# Substitutions in a nanobody modelled against a Gemmobacter HPt domain

The nanobody covers a mostly helical surface on an HPt domain-containing protein from Gemmobacter. This surface runs from the target's N-terminal loop across a hydrophobic patch between helices to a group of basic side chains. All structures and binding outcomes here are computed, and none comes from a measurement.

Target sequence: MQFNTLPPEALAPIRDRFLVALRDRESRVQHAVATASTGEPAVLLDDIHKIRGVAPMLGMARLGALAADAEDRLEAWLNASFAPPRMPDDLQSCLRALHHAMREALD

Starting nanobody sequence: EVQLVESGGGLVQAGGSLRLFCAASGFTVSRSNPAWLRQAPGKRREWVALITTDGETRYADSVKDRFTISRDNAKNTVSLQMNSLKPEDTAIYFCARVESLSRLLWGQGTQVTVSS

A model of the two together, with the target as the first chain:
Amino acid sequence: MQFNTLPPEALAPIRDRFLVALRDRESRVQHAVATASTGEPAVLLDDIHKIRGVAPMLGMARLGALAADAEDRLEAWLNASFAPPRMPDDLQSCLRALHHAMREALD
Amino acid sequence: EVQLVESGGGLVQAGGSLRLFCAASGFTVSRSNPAWLRQAPGKRREWVALITTDGETRYADSVKDRFTISRDNAKNTVSLQMNSLKPEDTAIYFCARVESLSRLLWGQGTQVTVSS
């Protein structure tokens, strides 16, 4: 009996929609990793932002944490005055870890 | 440091409307999954509405089509528009944030009383 938690019937539809969206987002993150570029930066940031926000409530704490790290690093790079055209190595590693966790959640 | 402060409660006649507000501090509403709960006298606290970071809204069956949850990310607030109010909607309403593993953090609450 849960007095201070959301009921499963509220969570199940959220989880289902999250996973549907995650498949589309996985493709964009995969592309960013493969090319070391953002494509459309606002779209990639929005994808990562939404993973960061929803994954923890669904019990996907590691996925949420990796999304948080990726969002912070991506924002820092894109907002830097002298951002190089090539994605920094540490951001690439962070996105690769995020991508791996996304694929695990989709299995 | 995380705080949720509800406002907008009061006395309203059945069939009327009321809008509740929740001011959040110590966290960013746009990165969270806000919810509304309520507790009627002598009853257990129940979930009412939820809006996710992704913008999906969910409602308890008892309030569906009458209540609307929304957020204002610029003001860092959450709202609950309550229409077609019934006496059974009388309760203390709590603003909440869904944390990891679906646990809830909630505020002090605001009283809503619907008279027949």

Residues are numbered sequentially along each chain, without an antibody numbering scheme. Initially, the binder's CDR1 lies by target His49 and Gly53, CDR2 spans target Ile14, Arg17, Arg25 and Lys50, and CDR3 meets target Leu6 and Met57. Every substitution is in the binder. Each trial modifies the parent, meaning the best design so far, and is compared with it.

## Trial 1

Aspartate is put in place of Asn33 (CDR1) and threonine in place of Leu101 (CDR3). Asn33 hydrogen-bonds to the backbone of target Gly53 and rests on Met57, while Leu101 forms a backbone hydrogen bond with target Pro56. The variant shows much poorer predicted binding and has no reliable pose. Aspartate lacks asparagine's hydrogen-bond donor and threonine offers less hydrophobic surface than leucine, so either could be responsible.

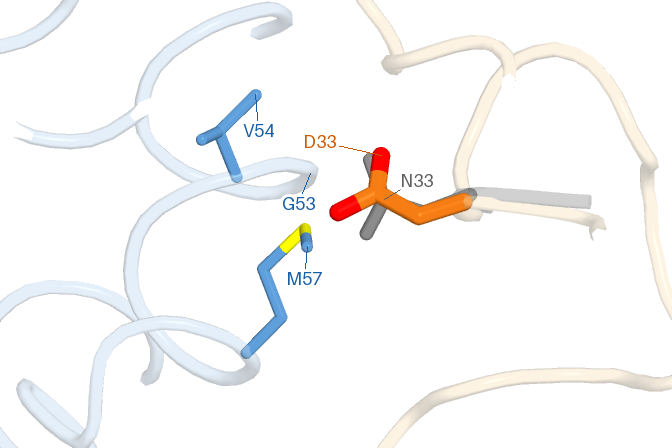
Aspartate in place of Asn33, laid onto the parent's pose near target Gly53, Val54 and Met57, with the old side chain gray, the new one orange and target residues blue. In every panel, a dashed line is a polar contact in that particular model; the text counts only contacts that most of the models share.

## Trial 2

CDR2 takes proline in place of Thr53, which lies against target Gly53, and tryptophan in place of Glu56, which lies against target Ile14 and Arg17. With this pair applied, binding is predicted to go down. The proline adds contact with target Val54, the tryptophan adds target Pro13, and binder Arg31 gains salt bridges to target Glu71 and Glu75. These gains do not explain the decline, though proline may strain the loop.

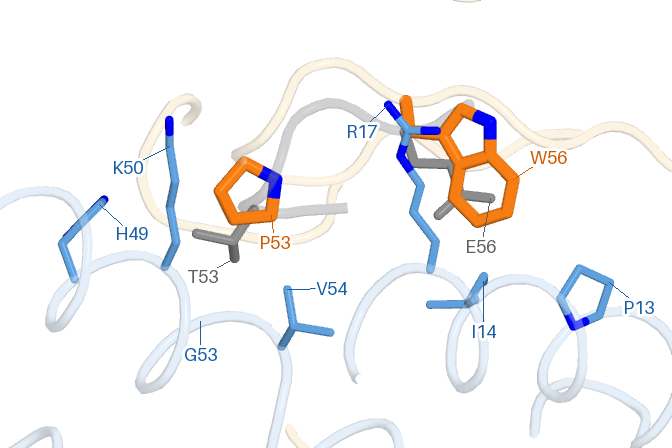
Proline in place of Thr53 and tryptophan in place of Glu56, with target Ile14, Arg17, Gly53 and Val54.

## Trial 3

Phenylalanine is put in place of Glu99, a CDR3 residue that only grazes target Pro56 and Met57. Computationally, this binder compares very unfavorably with the parent, and its placement is uncertain. So marginal a contact cannot account for the loss; the aromatic ring may instead disturb the shape of CDR3.

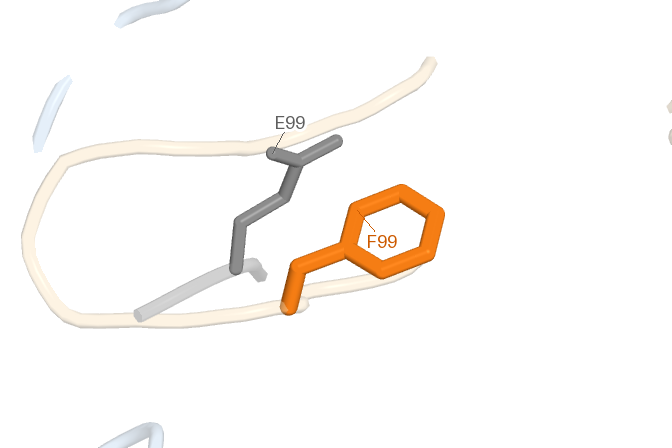
Phenylalanine in place of Glu99, with no target residue close enough to be drawn.

## Trial 4

The variant has serine in place of Thr53, next to target Gly53, and leucine in place of Glu56, next to target Ile14 and Arg17. It shows poorer predicted binding, with no dependable pose. Leucine removes a negative charge near an arginine and serine removes a methyl group, but their effects cannot be separated.

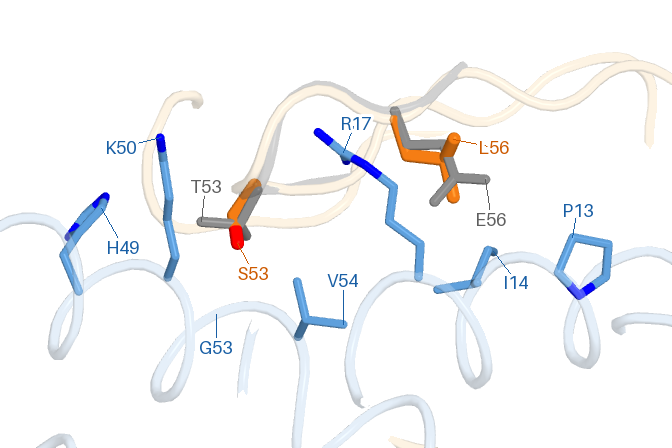
Serine in place of Thr53 and leucine in place of Glu56, with target Ile14, Arg17 and Gly53.

## Trial 5

CDR2 takes glutamate in place of Asp54, which forms salt bridges with target Arg25 and Lys50, and tryptophan in place of Glu56, which touches target Ile14 and Arg17. With both applied, predicted binding rises sharply, and the variant becomes the parent.

Glu54 keeps both salt bridges, and Trp56 extends the packing to target Phe18. Binder Arg31 also pairs with target Glu71, and binder Arg58 hydrogen-bonds to the backbone of target Glu9. The longer acid may reach the basic residues while leaving the ring room to settle on the helix. Tryptophan was also present in trial 2, so any benefit from it seems to depend on its neighbors.

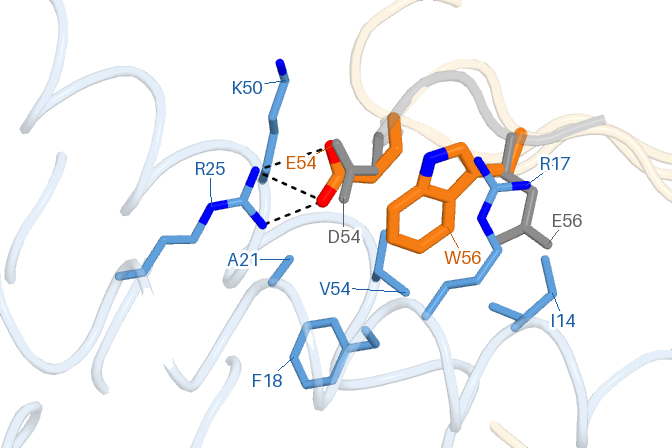
Glutamate in place of Asp54 and tryptophan in place of Glu56, with target Ile14, Arg17, Phe18, Arg25 and Lys50.

## Trial 6

Aspartate is put in place of Arg31 (CDR1) and serine in place of Thr53. Both original residues touch target His49; Arg31 also pairs with target Glu71 near the like-charged Arg52, and Thr53 meets target Gly53. In the model, this binder is comparable to the parent. Asp31 hydrogen-bonds to His49, while Ser53 makes little contact. Relief of charge repulsion may offset the lost salt bridge.

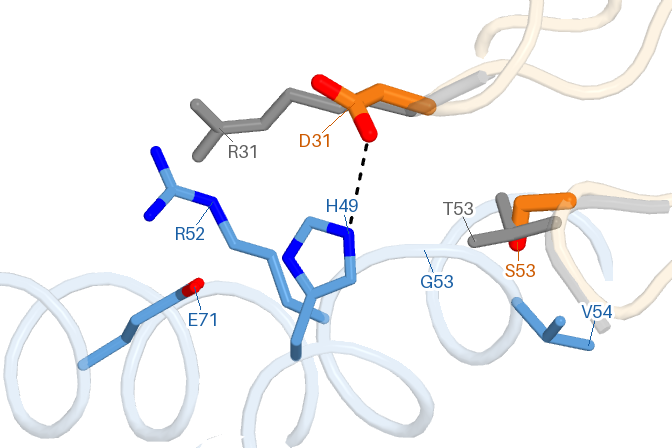
Aspartate in place of Arg31 and serine in place of Thr53, with target His49, Arg52, Gly53 and Glu71.

## Trial 7

CDR3 takes aspartate in place of Ser102 and lysine in place of Arg103. In the current parent both only brush target Asn4, and Ser102 also brushes Thr5. The variant shows essentially unchanged predicted binding and is not kept. Asp102 skims Thr5 and Lys103 has no persistent contact, suggesting that these side chains contribute little.

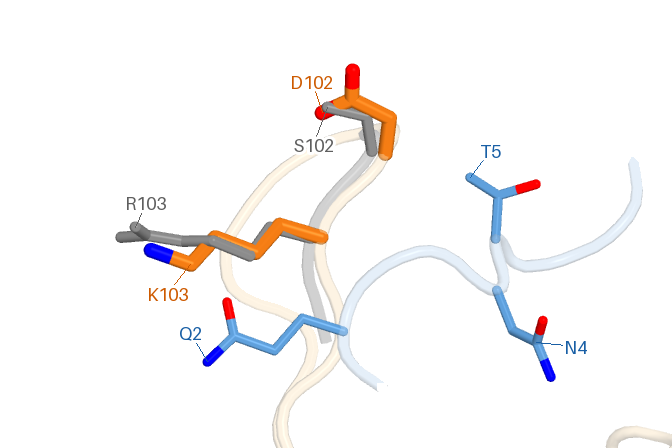
Aspartate in place of Ser102 and lysine in place of Arg103, with target Gln2, Asn4 and Thr5.

## Trial 8

Threonine is put in place of Ser100, a CDR3 residue in faint contact with target Pro56 and Met57. With this substitution, binding is expected to stay flat, so the parent stands. The contact remains faint, and the added methyl group apparently finds nothing to fill.

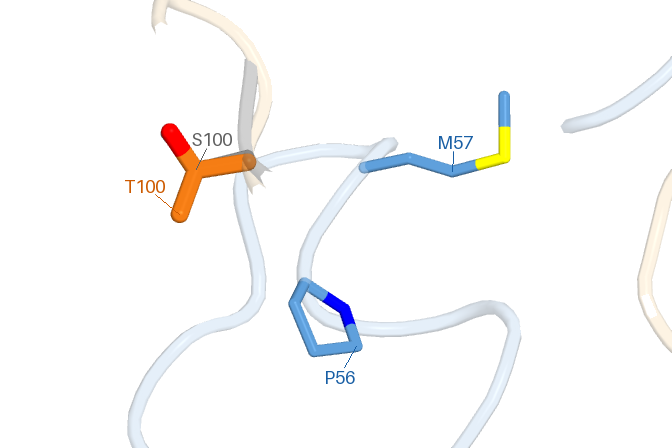
Threonine in place of Ser100, with target Pro56 and Met57.

## Trial 9

CDR3 takes proline in place of Leu101 and alanine in place of Leu104. Leu101 bonds to the backbone of target Pro56 and touches Leu58 and Gly59, while Leu104 lies on target Asn4 and Thr5. Computationally, the variant binds comparably to the parent, which is retained.

Pro101 makes its backbone hydrogen bond with target Leu6 instead and adds contact with Met57. Ala104 touches target Phe3, and binder Leu50 loses target Leu6. Gains and losses may cancel.

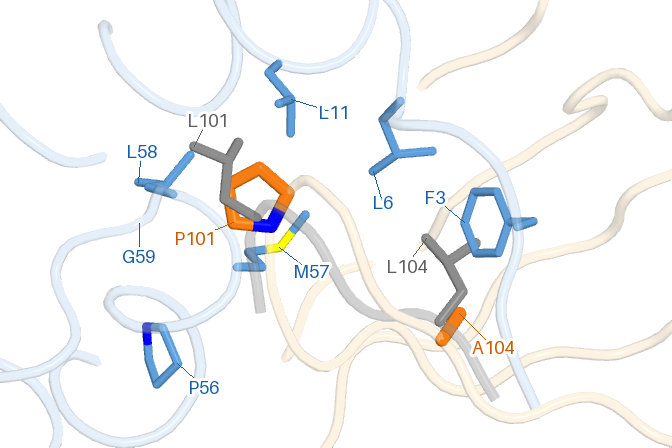
Proline in place of Leu101 and alanine in place of Leu104, with target Phe3, Leu6, Pro56 and Met57.

## Trial 10

The variant has histidine in place of Ser102, which skims target Asn4 and Thr5, and serine in place of Leu104, which rests on them. It shows about the same predicted binding and is not kept. His102 lies against Asn4, and Ser104 forms a backbone hydrogen bond to target Gln2. The target's N-terminal loop seems to accept several arrangements.

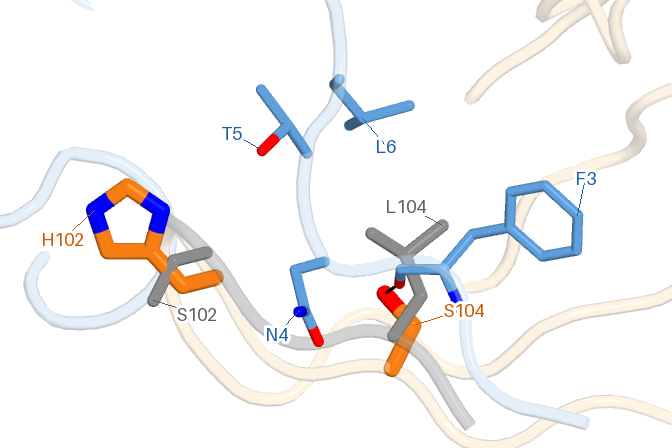
Histidine in place of Ser102 and serine in place of Leu104, with target Phe3, Asn4 and Thr5.

## Trial 11

Histidine is put in place of Asn33, which bonds to the backbone of target Gly53 and touches Met57, and leucine in place of Thr52 (CDR2), which touches target Ile14. With both applied, predicted binding drops steeply, and no trustworthy pose emerges. Either larger side chain could crowd the interface. As in trial 1, the loss accompanies removal of Asn33 without being traceable to it alone.

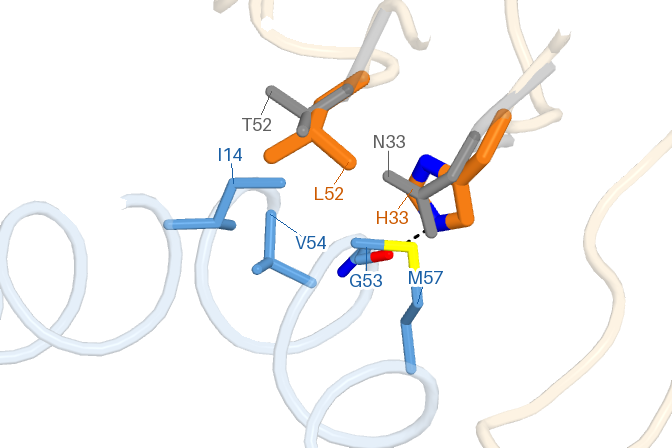
Histidine in place of Asn33 and leucine in place of Thr52, with target Ile14, Gly53 and Met57.

## Trial 12

CDR3 takes isoleucine in place of Val98, which sits on target Leu6 and Met57, and proline in place of Leu101, which contacts target Pro56, Leu58 and Gly59. In the model, this binder compares favorably with the parent and replaces it.

Ile98 keeps valine's partners. Pro101 bonds to the backbone of target Leu6 and packs against Leu11, Met57, Leu58 and Gly59. Binder Thr52 gains target Met57 and binder Leu104 gains target Leu6, while binder Arg31 loses His49 and Glu71. A slightly larger aliphatic residue and a stiffer loop may fill the hydrophobic patch more closely. Proline brought no net gain in trial 9, so the credit stays with the pair.

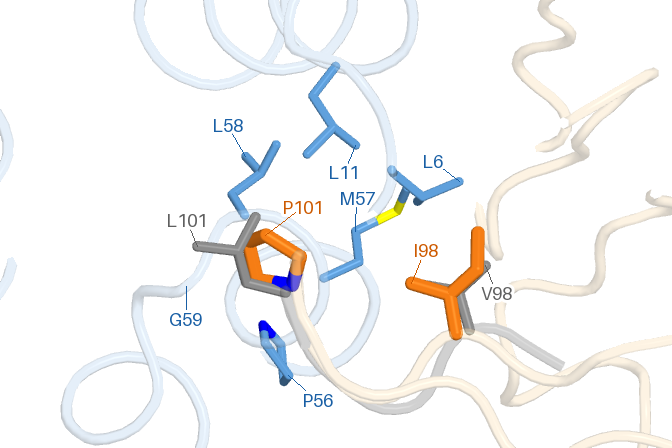
Isoleucine in place of Val98 and proline in place of Leu101, with target Leu6, Leu11, Met57 and Leu58.

## Trial 13

Phenylalanine is put in place of Ile98, which contacts target Leu6 and Met57, and isoleucine in place of Leu104, which contacts target Asn4 and Leu6. The variant shows much poorer predicted binding. Phe98 keeps the same partners, but Ile104 trades Leu6 for Thr5, and binder Pro101 loses both its bond to Leu6 and its contact with Leu11. Since earlier changes at position 104 were tolerated, the likelier cause is the bulky ring displacing CDR3.

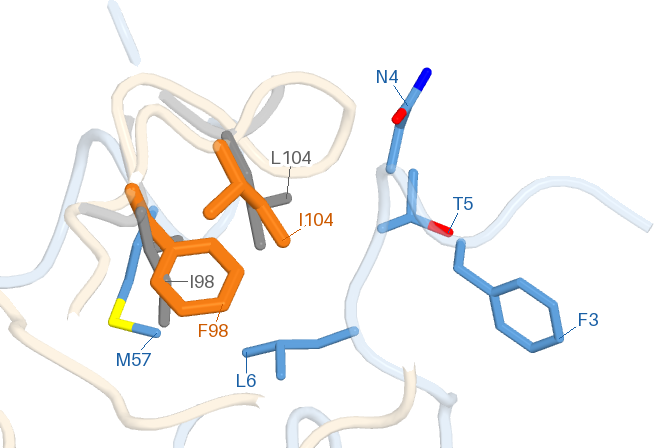
Phenylalanine in place of Ile98 and isoleucine in place of Leu104, with target Asn4, Thr5, Leu6 and Met57.

## Trial 14

The variant has alanine in place of Thr52, which touches target Ile14 and Met57, and leucine in place of Pro101, which bonds to target Leu6 and lies in the adjoining patch. With these applied, binding is predicted to fall greatly, and the pose becomes uncertain. Leu101 was workable in earlier parents, so the loss may reflect reduced packing at position 52 or a poor match between leucine and Ile98.

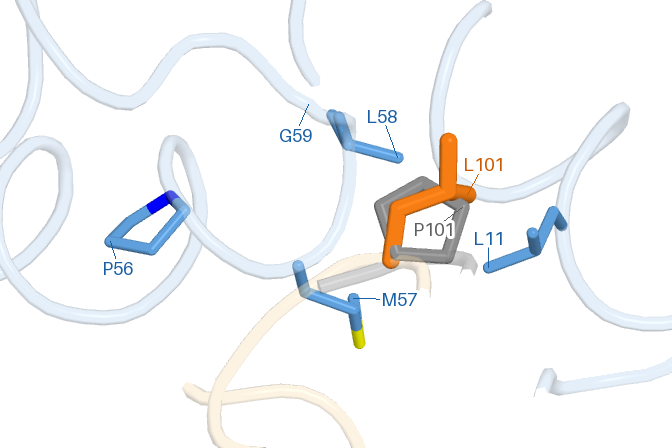
Leucine in place of Pro101, with target Leu11, Pro56, Met57, Leu58 and Gly59.

## Trial 15

Aspartate is put in place of Glu54, which in this parent forms a salt bridge with target Arg25 and leans on Lys50. Computationally, this binder compares very unfavorably with the parent.

Asp54 pairs with target Arg17 instead of Arg25. Binder Trp56 shifts from target Phe18 to Pro13, and binder Thr52 loses target Met57. The charge is unchanged, so this single substitution points to length: the shorter acid appears to pull CDR2 out of position. It also supports a real contribution from glutamate in trial 5.

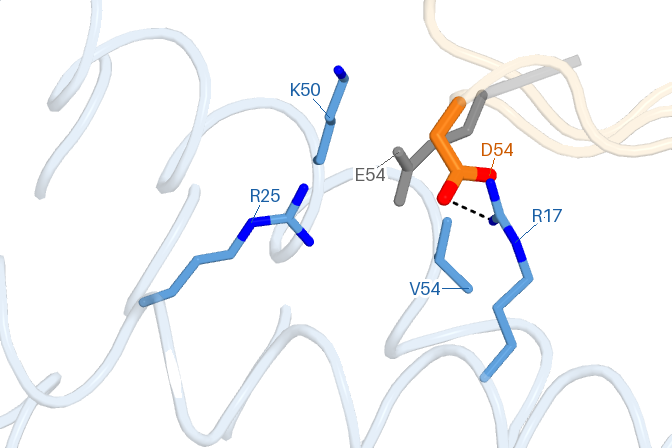
Aspartate in place of Glu54, with target Arg17, Arg25 and Lys50.

## Trial 16

Proline is put in place of Leu50 (CDR2), which rests on target Ile14, and alanine in place of Ile98, which rests on target Leu6 and Met57. The variant shows far poorer predicted binding. Both new residues scarcely reach the target. The smaller side chains probably leave the hydrophobic patch underfilled, and proline may also distort the binder's strand.

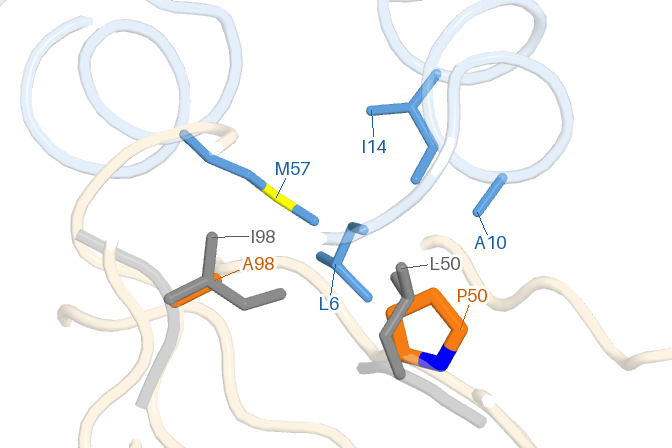
Proline in place of Leu50 and alanine in place of Ile98, with target Leu6, Ala10, Ile14 and Met57.

## Trial 17

CDR2 takes asparagine in place of Arg58, which hydrogen-bonds to the backbone of target Glu9 and Ala10 and lies on Pro13 and Ile14. With this substitution, binding is predicted to go up, and the variant becomes the parent.

Asn58 keeps the backbone bonds but gives up the packing, while binder Leu50 gains target Ala10 and Met57. The compact, neutral amide may let the neighboring hydrophobic surfaces close together.

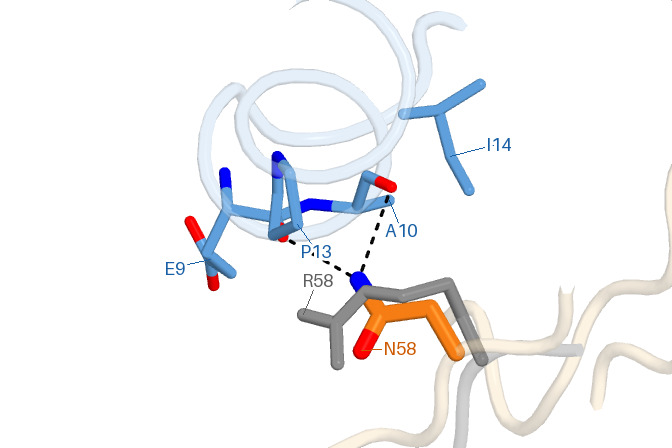
Asparagine in place of Arg58, with target Glu9, Ala10, Pro13 and Ile14.

## Trial 18

Aspartate is put in place of Arg103, which now lies against target Met1 and Phe3. In the model, this binder is comparable to the parent and is not kept. Asp103 only grazes target Asn4, and binder Trp106 exchanges contact with Phe3 for a hydrogen bond to Asn4. Charge seems to matter little here.

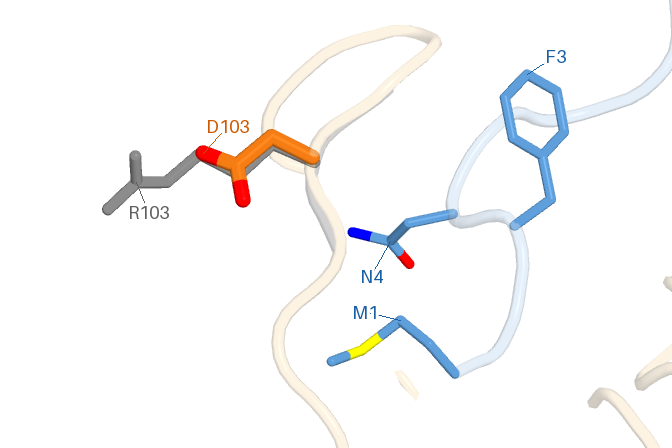
Aspartate in place of Arg103, with target Met1, Phe3 and Asn4.

## Trial 19

The variant has serine in place of Arg103, the CDR3 residue against target Met1 and Phe3. It shows essentially unchanged predicted binding, and the parent stands. Ser103 keeps only the Phe3 contact, suggesting that arginine's long side chain is dispensable.

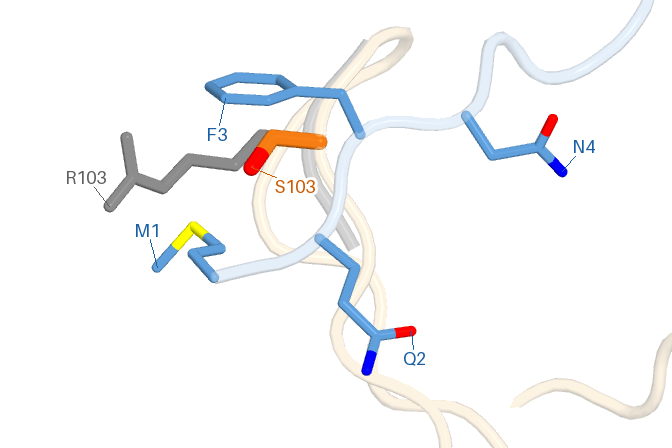
Serine in place of Arg103, with target Met1, Gln2, Phe3 and Asn4.

## What the predictions favor

The best design comes from trial 17 and carries Glu54, Trp56, Asn58, Ile98 and Pro101. It is predicted to bind far better than the starting nanobody, with a confidently modelled interface.

Final nanobody sequence: EVQLVESGGGLVQAGGSLRLFCAASGFTVSRSNPAWLRQAPGKRREWVALITTEGWTNYADSVKDRFTISRDNAKNTVSLQMNSLKPEDTAIYFCARIESPSRLLWGQGTQVTVSS

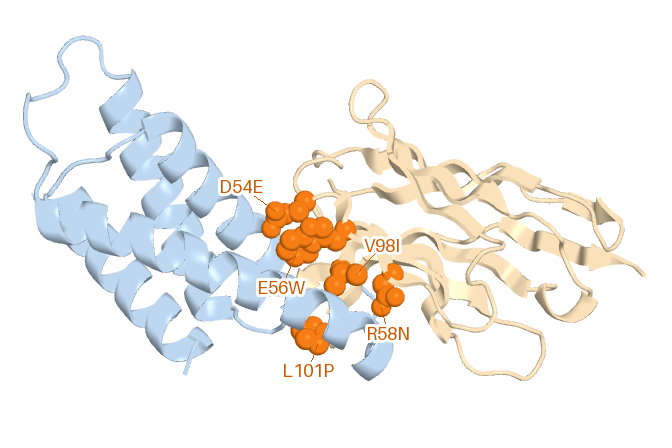
The final complex, with the target pale blue, the binder pale orange and side chains that differ from the start as orange spheres.

The predictions favor close, moderately sized packing on target Leu6, Leu11, Ile14 and Met57. Binder Trp47, Leu50, Thr52, Ile98 and Pro101 provide it, with the proline also bonding to the Leu6 backbone. Beside this patch, they favor an acid at binder position 54 long enough to reach target Arg25, accompanied by tryptophan at 56 over target Ile14, Arg17 and Phe18. Compact amides suit the exposed target backbone, with binder Asn58 at Glu9 and Ala10 and binder Asn33 at Gly53. Of these preferences, only Glu54 and Asn58 are established by single substitutions.

Binder positions 31, 100 and 102 to 104 tolerate changes without predicted gain. The predictions argue against shortening Glu54 or placing phenylalanine at 99. On the weaker evidence of paired substitutions, they also disfavor replacing Asn33 or Thr52, putting proline at 50 or 53, and making position 98 either aromatic or very small.